Side-chain swaps in a minibinder against a bacterial NUDIX hydrolase

Target, a bacterial NUDIX hydrolase: MTSRRSLSHRTAYSAGGVIYRIVATQIEVVLIATDRGERWGLPKGHVNRGETAEAAAVREIAEETGLEGVVERHLATIEYWFRSGASRIHKYVDLFLIRYVRGEVRPQTGEVDDARWFPLDEALRRVSFEREREVLLLAGQLLGRATDHS

Starting binder, 68 residues: MTIREIFEEYADKALDEGEEAAAQGKTEKILPLPTAEDENGDKVQLYFVAGKNEDGEIAAHPRQTLLN

The site centred on a target strand running from Glu79 to Arg83, with the aromatic stretch Tyr80, Trp81 and Phe82 in its middle. Charged target residues surrounded it, including Arg39, Lys44, Arg88, Lys91, Arg131 and Glu134. The starting binder paired its third strand with this strand through backbone hydrogen bonds and laid its first helix over Trp81, with acidic side chains reaching Arg83 and Arg88. Every structure and outcome described here was computed, not measured. Each variant was compared with the baseline, the best design up to that point.

L15K, in the binder's first helix, ranked far worse than the starting design. Leu15 had rested against target Trp81, Phe82, Arg83 and Arg88. Lysine kept only Phe82 and Arg83, and brought its positive charge close to that arginine. Repulsion in a spot suited to a nonpolar side chain probably explained the drop, and the swap was discarded.

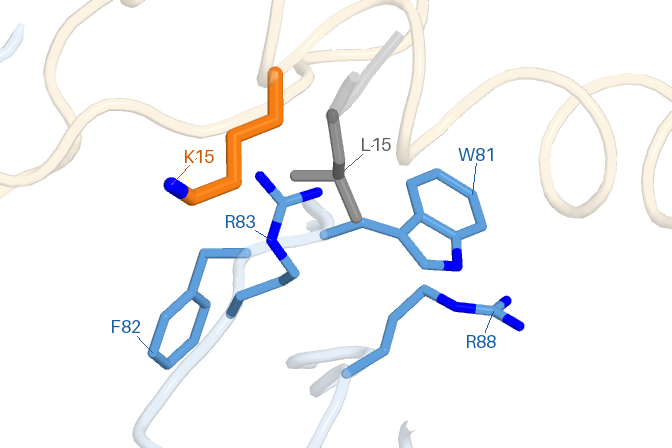
L15K beside target Trp81, Phe82, Arg83 and Arg88, with the old side chain in gray, the new one in orange and target residues in blue. Each close-up shows one of several predicted models, with close polar atoms joined by dashes; the text counts only contacts that most of the models share.

F48H, in the second strand, was expected to enhance affinity. Both rings lay against target Trp81, so the local contact did not explain the gain. Elsewhere, binder Asn53 gained a hydrogen bond to target Tyr80, while binder Glu8 and Asp12 settled against target Trp81 and Arg88, respectively. The smaller, more polar ring may have let the binder seat differently. This variant became the baseline.

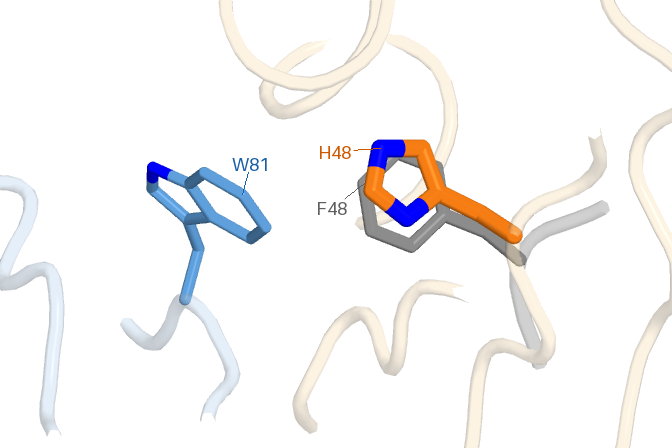
F48H with target Trp81.

With P32L/H61F, in the first and third strands, the modelled interaction got stronger. Neither proline nor leucine at binder position 32 touched the target consistently. His61 had contacted target Tyr80 and Phe129, and phenylalanine kept both while adding Arg131. A nonpolar ring plausibly suited those aromatic neighbours, though this pair alone could not assign credit. Both swaps joined F48H in the baseline.

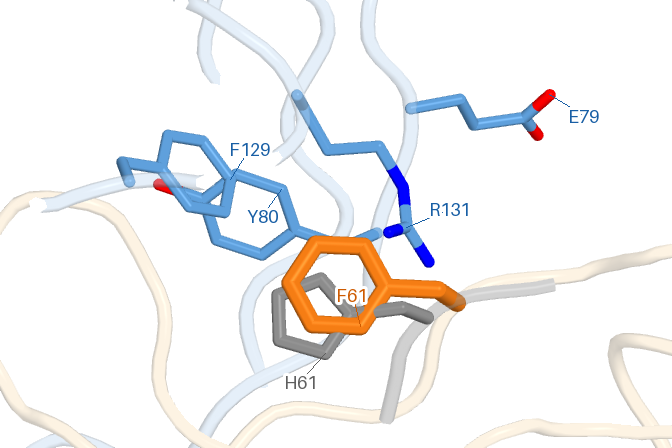
H61F among target Glu79, Tyr80, Phe129 and Arg131.

K13E, in the first helix, ranked about level with the baseline. Lys13 had no lasting contact with the target, and glutamate only grazed Ser3. Binder Asp12 and Asp16 picked up contacts near the target's N terminus, while Leu15 lost touch with Trp81. Position 13 seemed too peripheral for a charge reversal to matter, and lysine stayed.

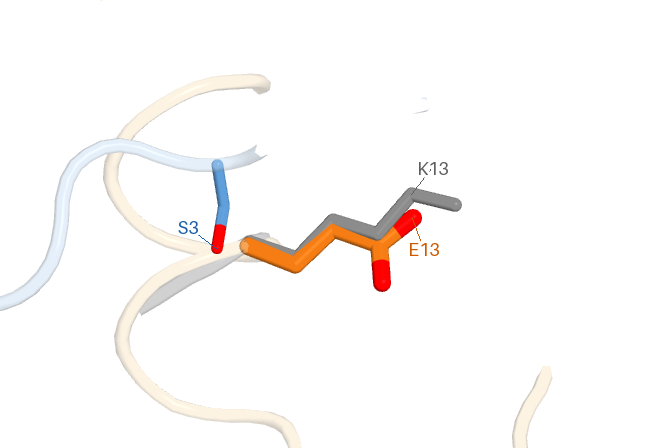
K13E near target Ser3.

A11V, in the same helix, left predicted affinity essentially unchanged. Alanine had touched target Trp81 and Arg88, whereas valine touched only Trp81. Binder Glu8 also lost its salt bridge to Arg88. The branched side chain apparently fitted, but offered no reason to replace alanine.

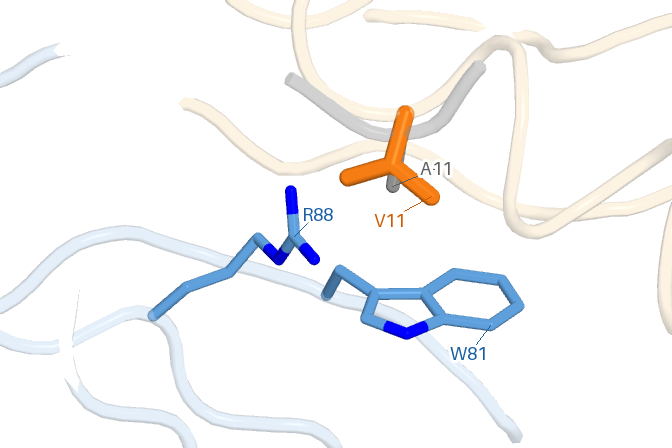
A11V with target Trp81 and Arg88.

G56E/I58Y, both in the third strand, ranked worse and was dropped. Glutamate lay against target Arg39, which glycine had only brushed, but formed no salt bridge. Ile58 had lightly touched target Trp81, Phe82 and Arg83, and tyrosine skimmed just the first two. These small differences did not explain the result. Losing glycine's backbone freedom or adding a bulky ring could each have been responsible.

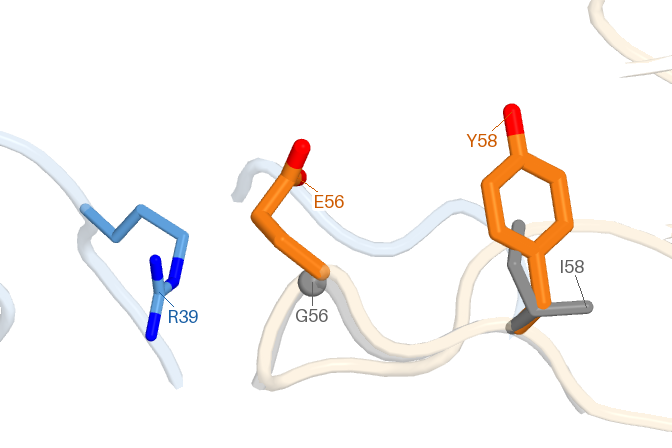
G56E/I58Y with target Arg39.

D16E/P62I, in the first helix and third strand, was expected to reduce affinity. Ile62 kept proline's contacts with target Glu79 and Trp81 and added a backbone hydrogen bond to Glu79, helped by an amide hydrogen that proline lacks. However, Glu16 lost the salt bridge that aspartate had made with target Arg83, and binder Asp12 lost its hydrogen bond to that residue's backbone. A looser helix may have outweighed the extra strand pairing. Neither swap was kept.

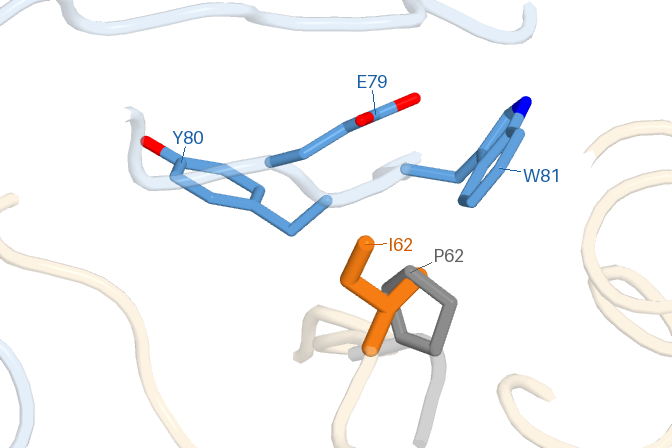
P62I alongside target Glu79, Tyr80 and Trp81.

For E8L/L15F, both in the first helix, the modelled interaction got weaker. Glu8 had hydrogen-bonded to target His9 and Trp81 and formed a salt bridge with Arg88, but leucine kept only a nonpolar contact with Trp81. Phe15 retained Leu15's partners except Arg88, and binder Phe7 came away from Trp81. Lost polar bonds, extra bulk or both may have unsettled the helix, and the baseline stood.

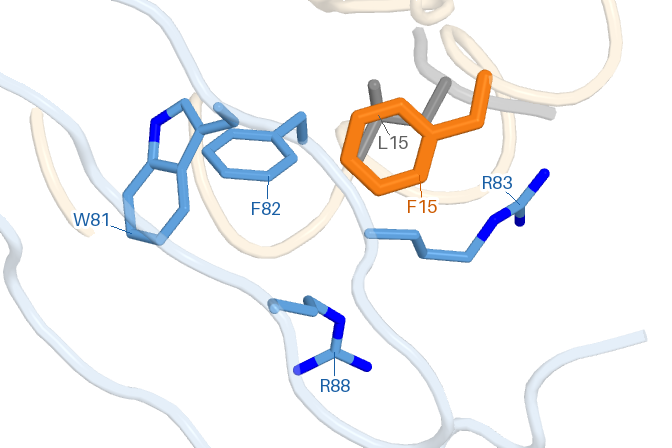
L15F with target Trp81, Phe82, Arg83 and Arg88.

N53D, in the second strand, ranked worse. Aspartate still touched target Tyr80 but lost asparagine's hydrogen bond to it. The neighbouring binder Glu54 also lost its hold on Tyr80 and came close to the like-charged target Glu132. A neutral amide, which can donate as well as accept hydrogen bonds, seemed better at organising this corner, so asparagine remained.

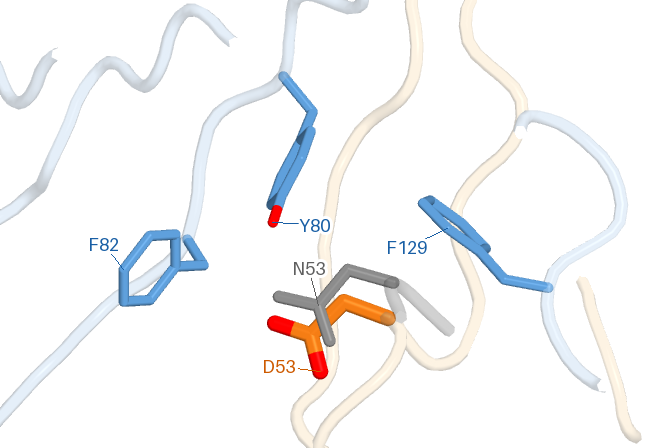
N53D near target Tyr80, Phe82 and Phe129.

F61H, which restored the original third-strand residue while retaining Leu32, was expected to reduce affinity sharply. Phenylalanine had spanned target Tyr80, Phe129 and Arg131, whereas histidine reached only Tyr80. Binder Asn53 also lost contact with that tyrosine. This single swap suggested that the patch preferred a nonpolar side chain and that H61F had driven the earlier paired gain. Phe61 was retained.

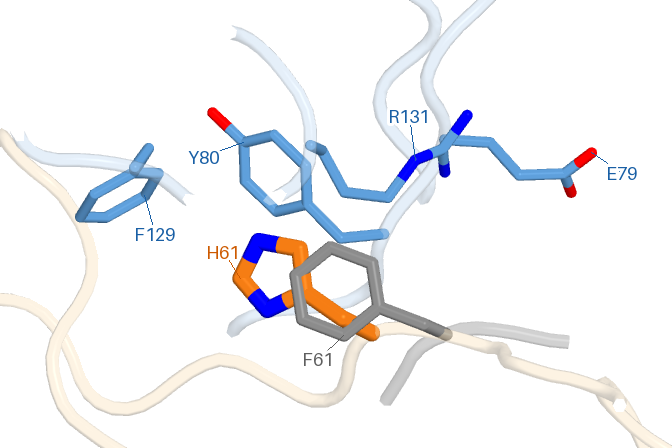
F61H with target Glu79, Tyr80, Phe129 and Arg131.

R4Y/D55E, in the first helix and the loop before the third strand, left the modelled interaction about as strong as before. Binder Arg4 had by now only a glancing contact with target His90 and Tyr92, and tyrosine leaned on His90 and hydrogen-bonded to it. Asp55 had brushed target Arg39 and Lys91, while glutamate made a salt bridge with Lys44 and a backbone hydrogen bond with Arg39. Binder Glu8 lost its contacts with Trp81, perhaps offsetting these gains. The pair was not adopted.

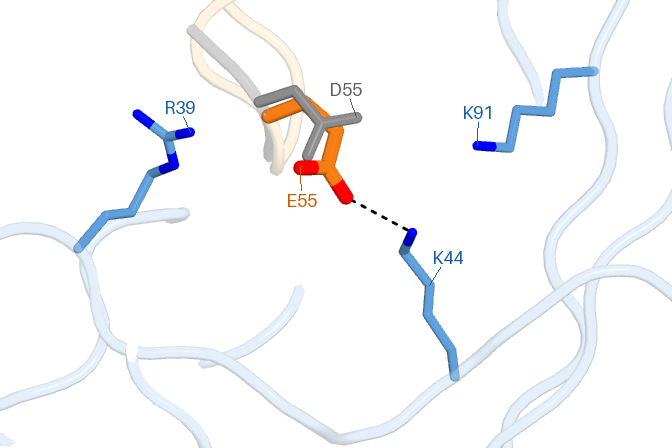
D55E with target Arg39, Lys44 and Lys91.

R63K, in the third strand, made no clear difference to the ranking. Arginine had formed a salt bridge with target Glu134 while lying against the like-charged Arg131. Lysine lost both the bridge and the packing, yet remained near that positive charge. The bridge therefore appeared to contribute little overall, although Arg63 stayed in the baseline.

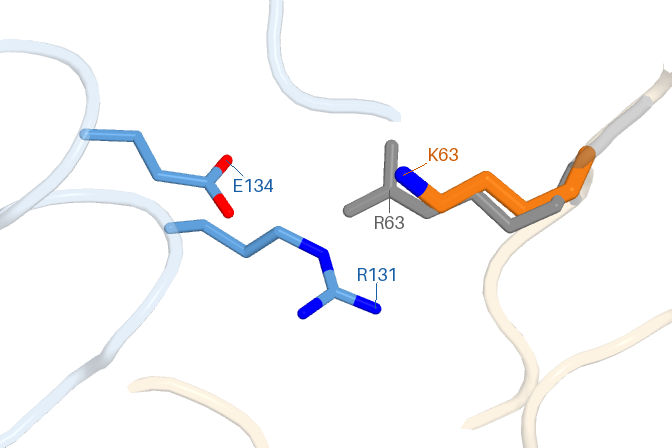
R63K near target Arg131 and Glu134.

L15F/E54N, in the first helix and the loop, ranked far worse and was set aside. Glu54 had formed salt bridges with target Lys44 and Lys91, hydrogen-bonded to Tyr80 and touched Phe129. Asparagine merely grazed Arg39 and Lys44. Phe15 kept all of leucine's partners, though binder Asp12 lost its hydrogen bond to the Arg83 backbone. Removing the acid between two lysines was a plausible cause, but L15F, never tested alone, may have contributed.

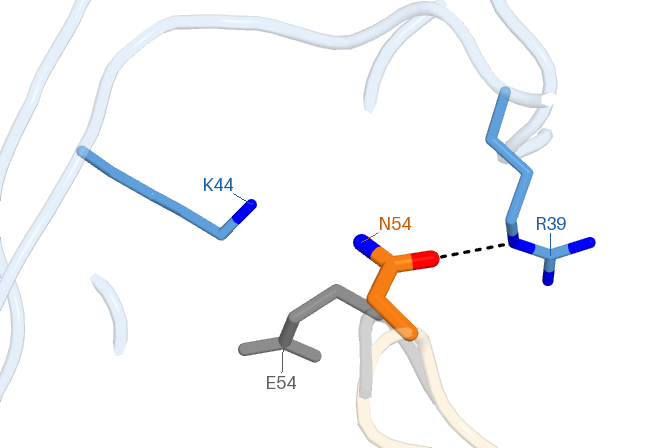
E54N with target Arg39 and Lys44, the old binder laid onto the new pose.

D12T, in the first helix, was expected to leave affinity much the same. Aspartate had made salt bridges with target Arg83 and Arg88 and a hydrogen bond to the Arg83 backbone. Threonine replaced these with a hydrogen bond to Arg88, and binder Glu8 gained a backbone hydrogen bond with the same arginine. A small polar residue seemed sufficient here, perhaps because other acids remained nearby. The baseline kept aspartate.

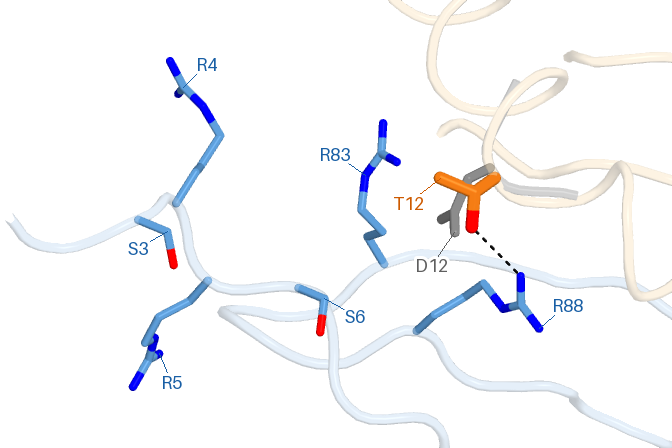
D12T with target Ser3, Arg4, Arg5, Ser6, Arg83 and Arg88.

With D55Y/A60F, in the loop and third strand, the modelled interaction got much weaker. Tyr55 hydrogen-bonded to target Lys91, which aspartate had hardly reached, and Phe60 preserved alanine's backbone hydrogen bond with target Trp81. Binder Asn53 lost its hydrogen bond to Tyr80, but the contacts did not account for so large a drop. Either new ring might have crowded the binder's fold, and both were discarded.

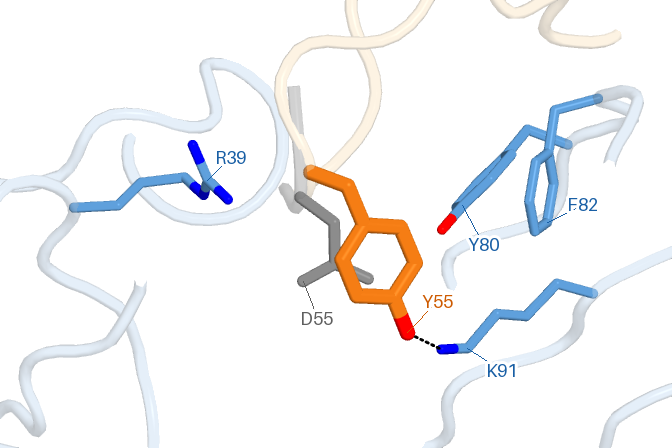
D55Y with target Arg39, Tyr80, Phe82 and Lys91.

F61L, in the third strand, ranked about the same as the baseline. Leucine reached target Tyr80, Phe129 and Arg131, just as phenylalanine had. Taken with the histidine result, this suggested that the position needed nonpolar bulk and could do without an aromatic ring. With no gain from the swap, phenylalanine stayed.

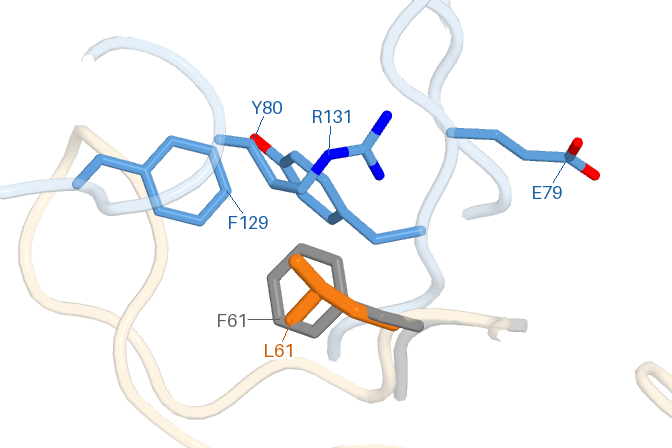
F61L among target Glu79, Tyr80, Phe129 and Arg131.

E54W/R63W, in the loop and third strand, was expected to reduce affinity. Trp54 spread across target Lys44, Ile78, Tyr80, Phe129 and Glu132 and made hydrogen bonds with Glu132 and the Thr34 backbone. It gave up glutamate's salt bridges to Lys44 and Lys91 and its hydrogen bond to Tyr80. Trp63 lay against target Glu130 and Arg131, without arginine's bridge to Glu134. Since R63K had lost that bridge harmlessly, the missing acid at 54 was the likelier cause, though the swaps were not separated. The pair was rejected.

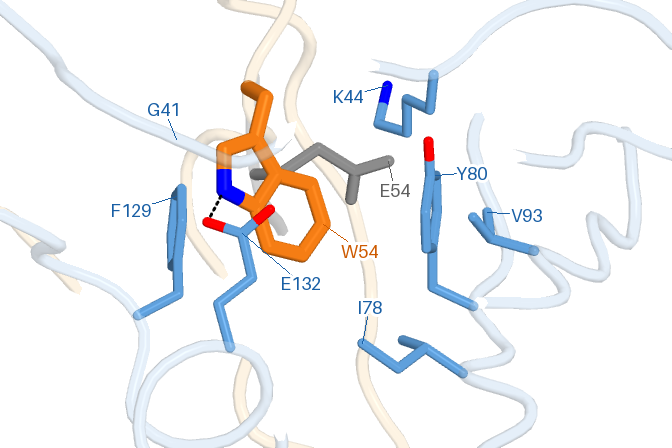
E54W with target Gly41, Lys44, Ile78, Tyr80, Val93, Phe129 and Glu132.

The best design overall was P32L/F48H/H61F, which ranked far better than the start and had a confidently predicted interface.

Final binder: MTIREIFEEYADKALDEGEEAAAQGKTEKILLLPTAEDENGDKVQLYHVAGKNEDGEIAAFPRQTLLN

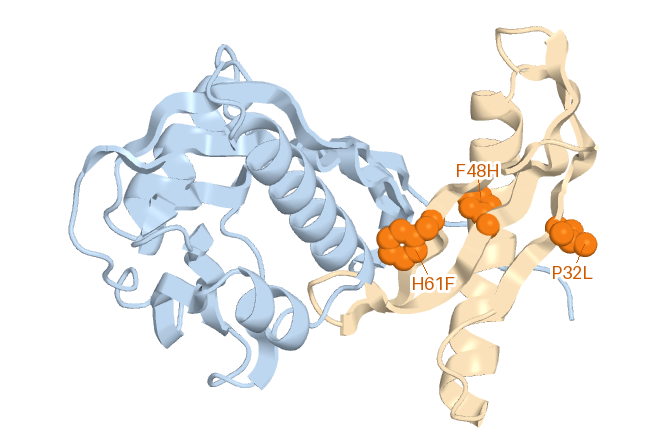
The whole final complex, with the target in pale blue, the binder in pale orange and side chains that differ from the start as orange spheres.

For this target, the predictions favored a binder strand paired with the backbone at target Trp81, with side chains covering the aromatic residues around it. The clearest preferences were phenylalanine or leucine at binder position 61, against target Tyr80 and Phe129, and leucine at 15, against Trp81, Phe82 and Arg83. Histidine was favored over phenylalanine at 48, and asparagine over aspartate at 53, where it hydrogen-bonded to Tyr80. Paired swaps gave less certain support to Glu54 between target Lys44 and Lys91, and to Asp16 facing Arg83. Binder positions 11, 12, 13 and 63 tolerated the single swaps tried. The predictions argued most strongly against lysine at 15 and histidine at 61, and counselled caution with large rings at 15, 54, 55, 58, 60 and 63, which appeared only in pairs that ranked worse.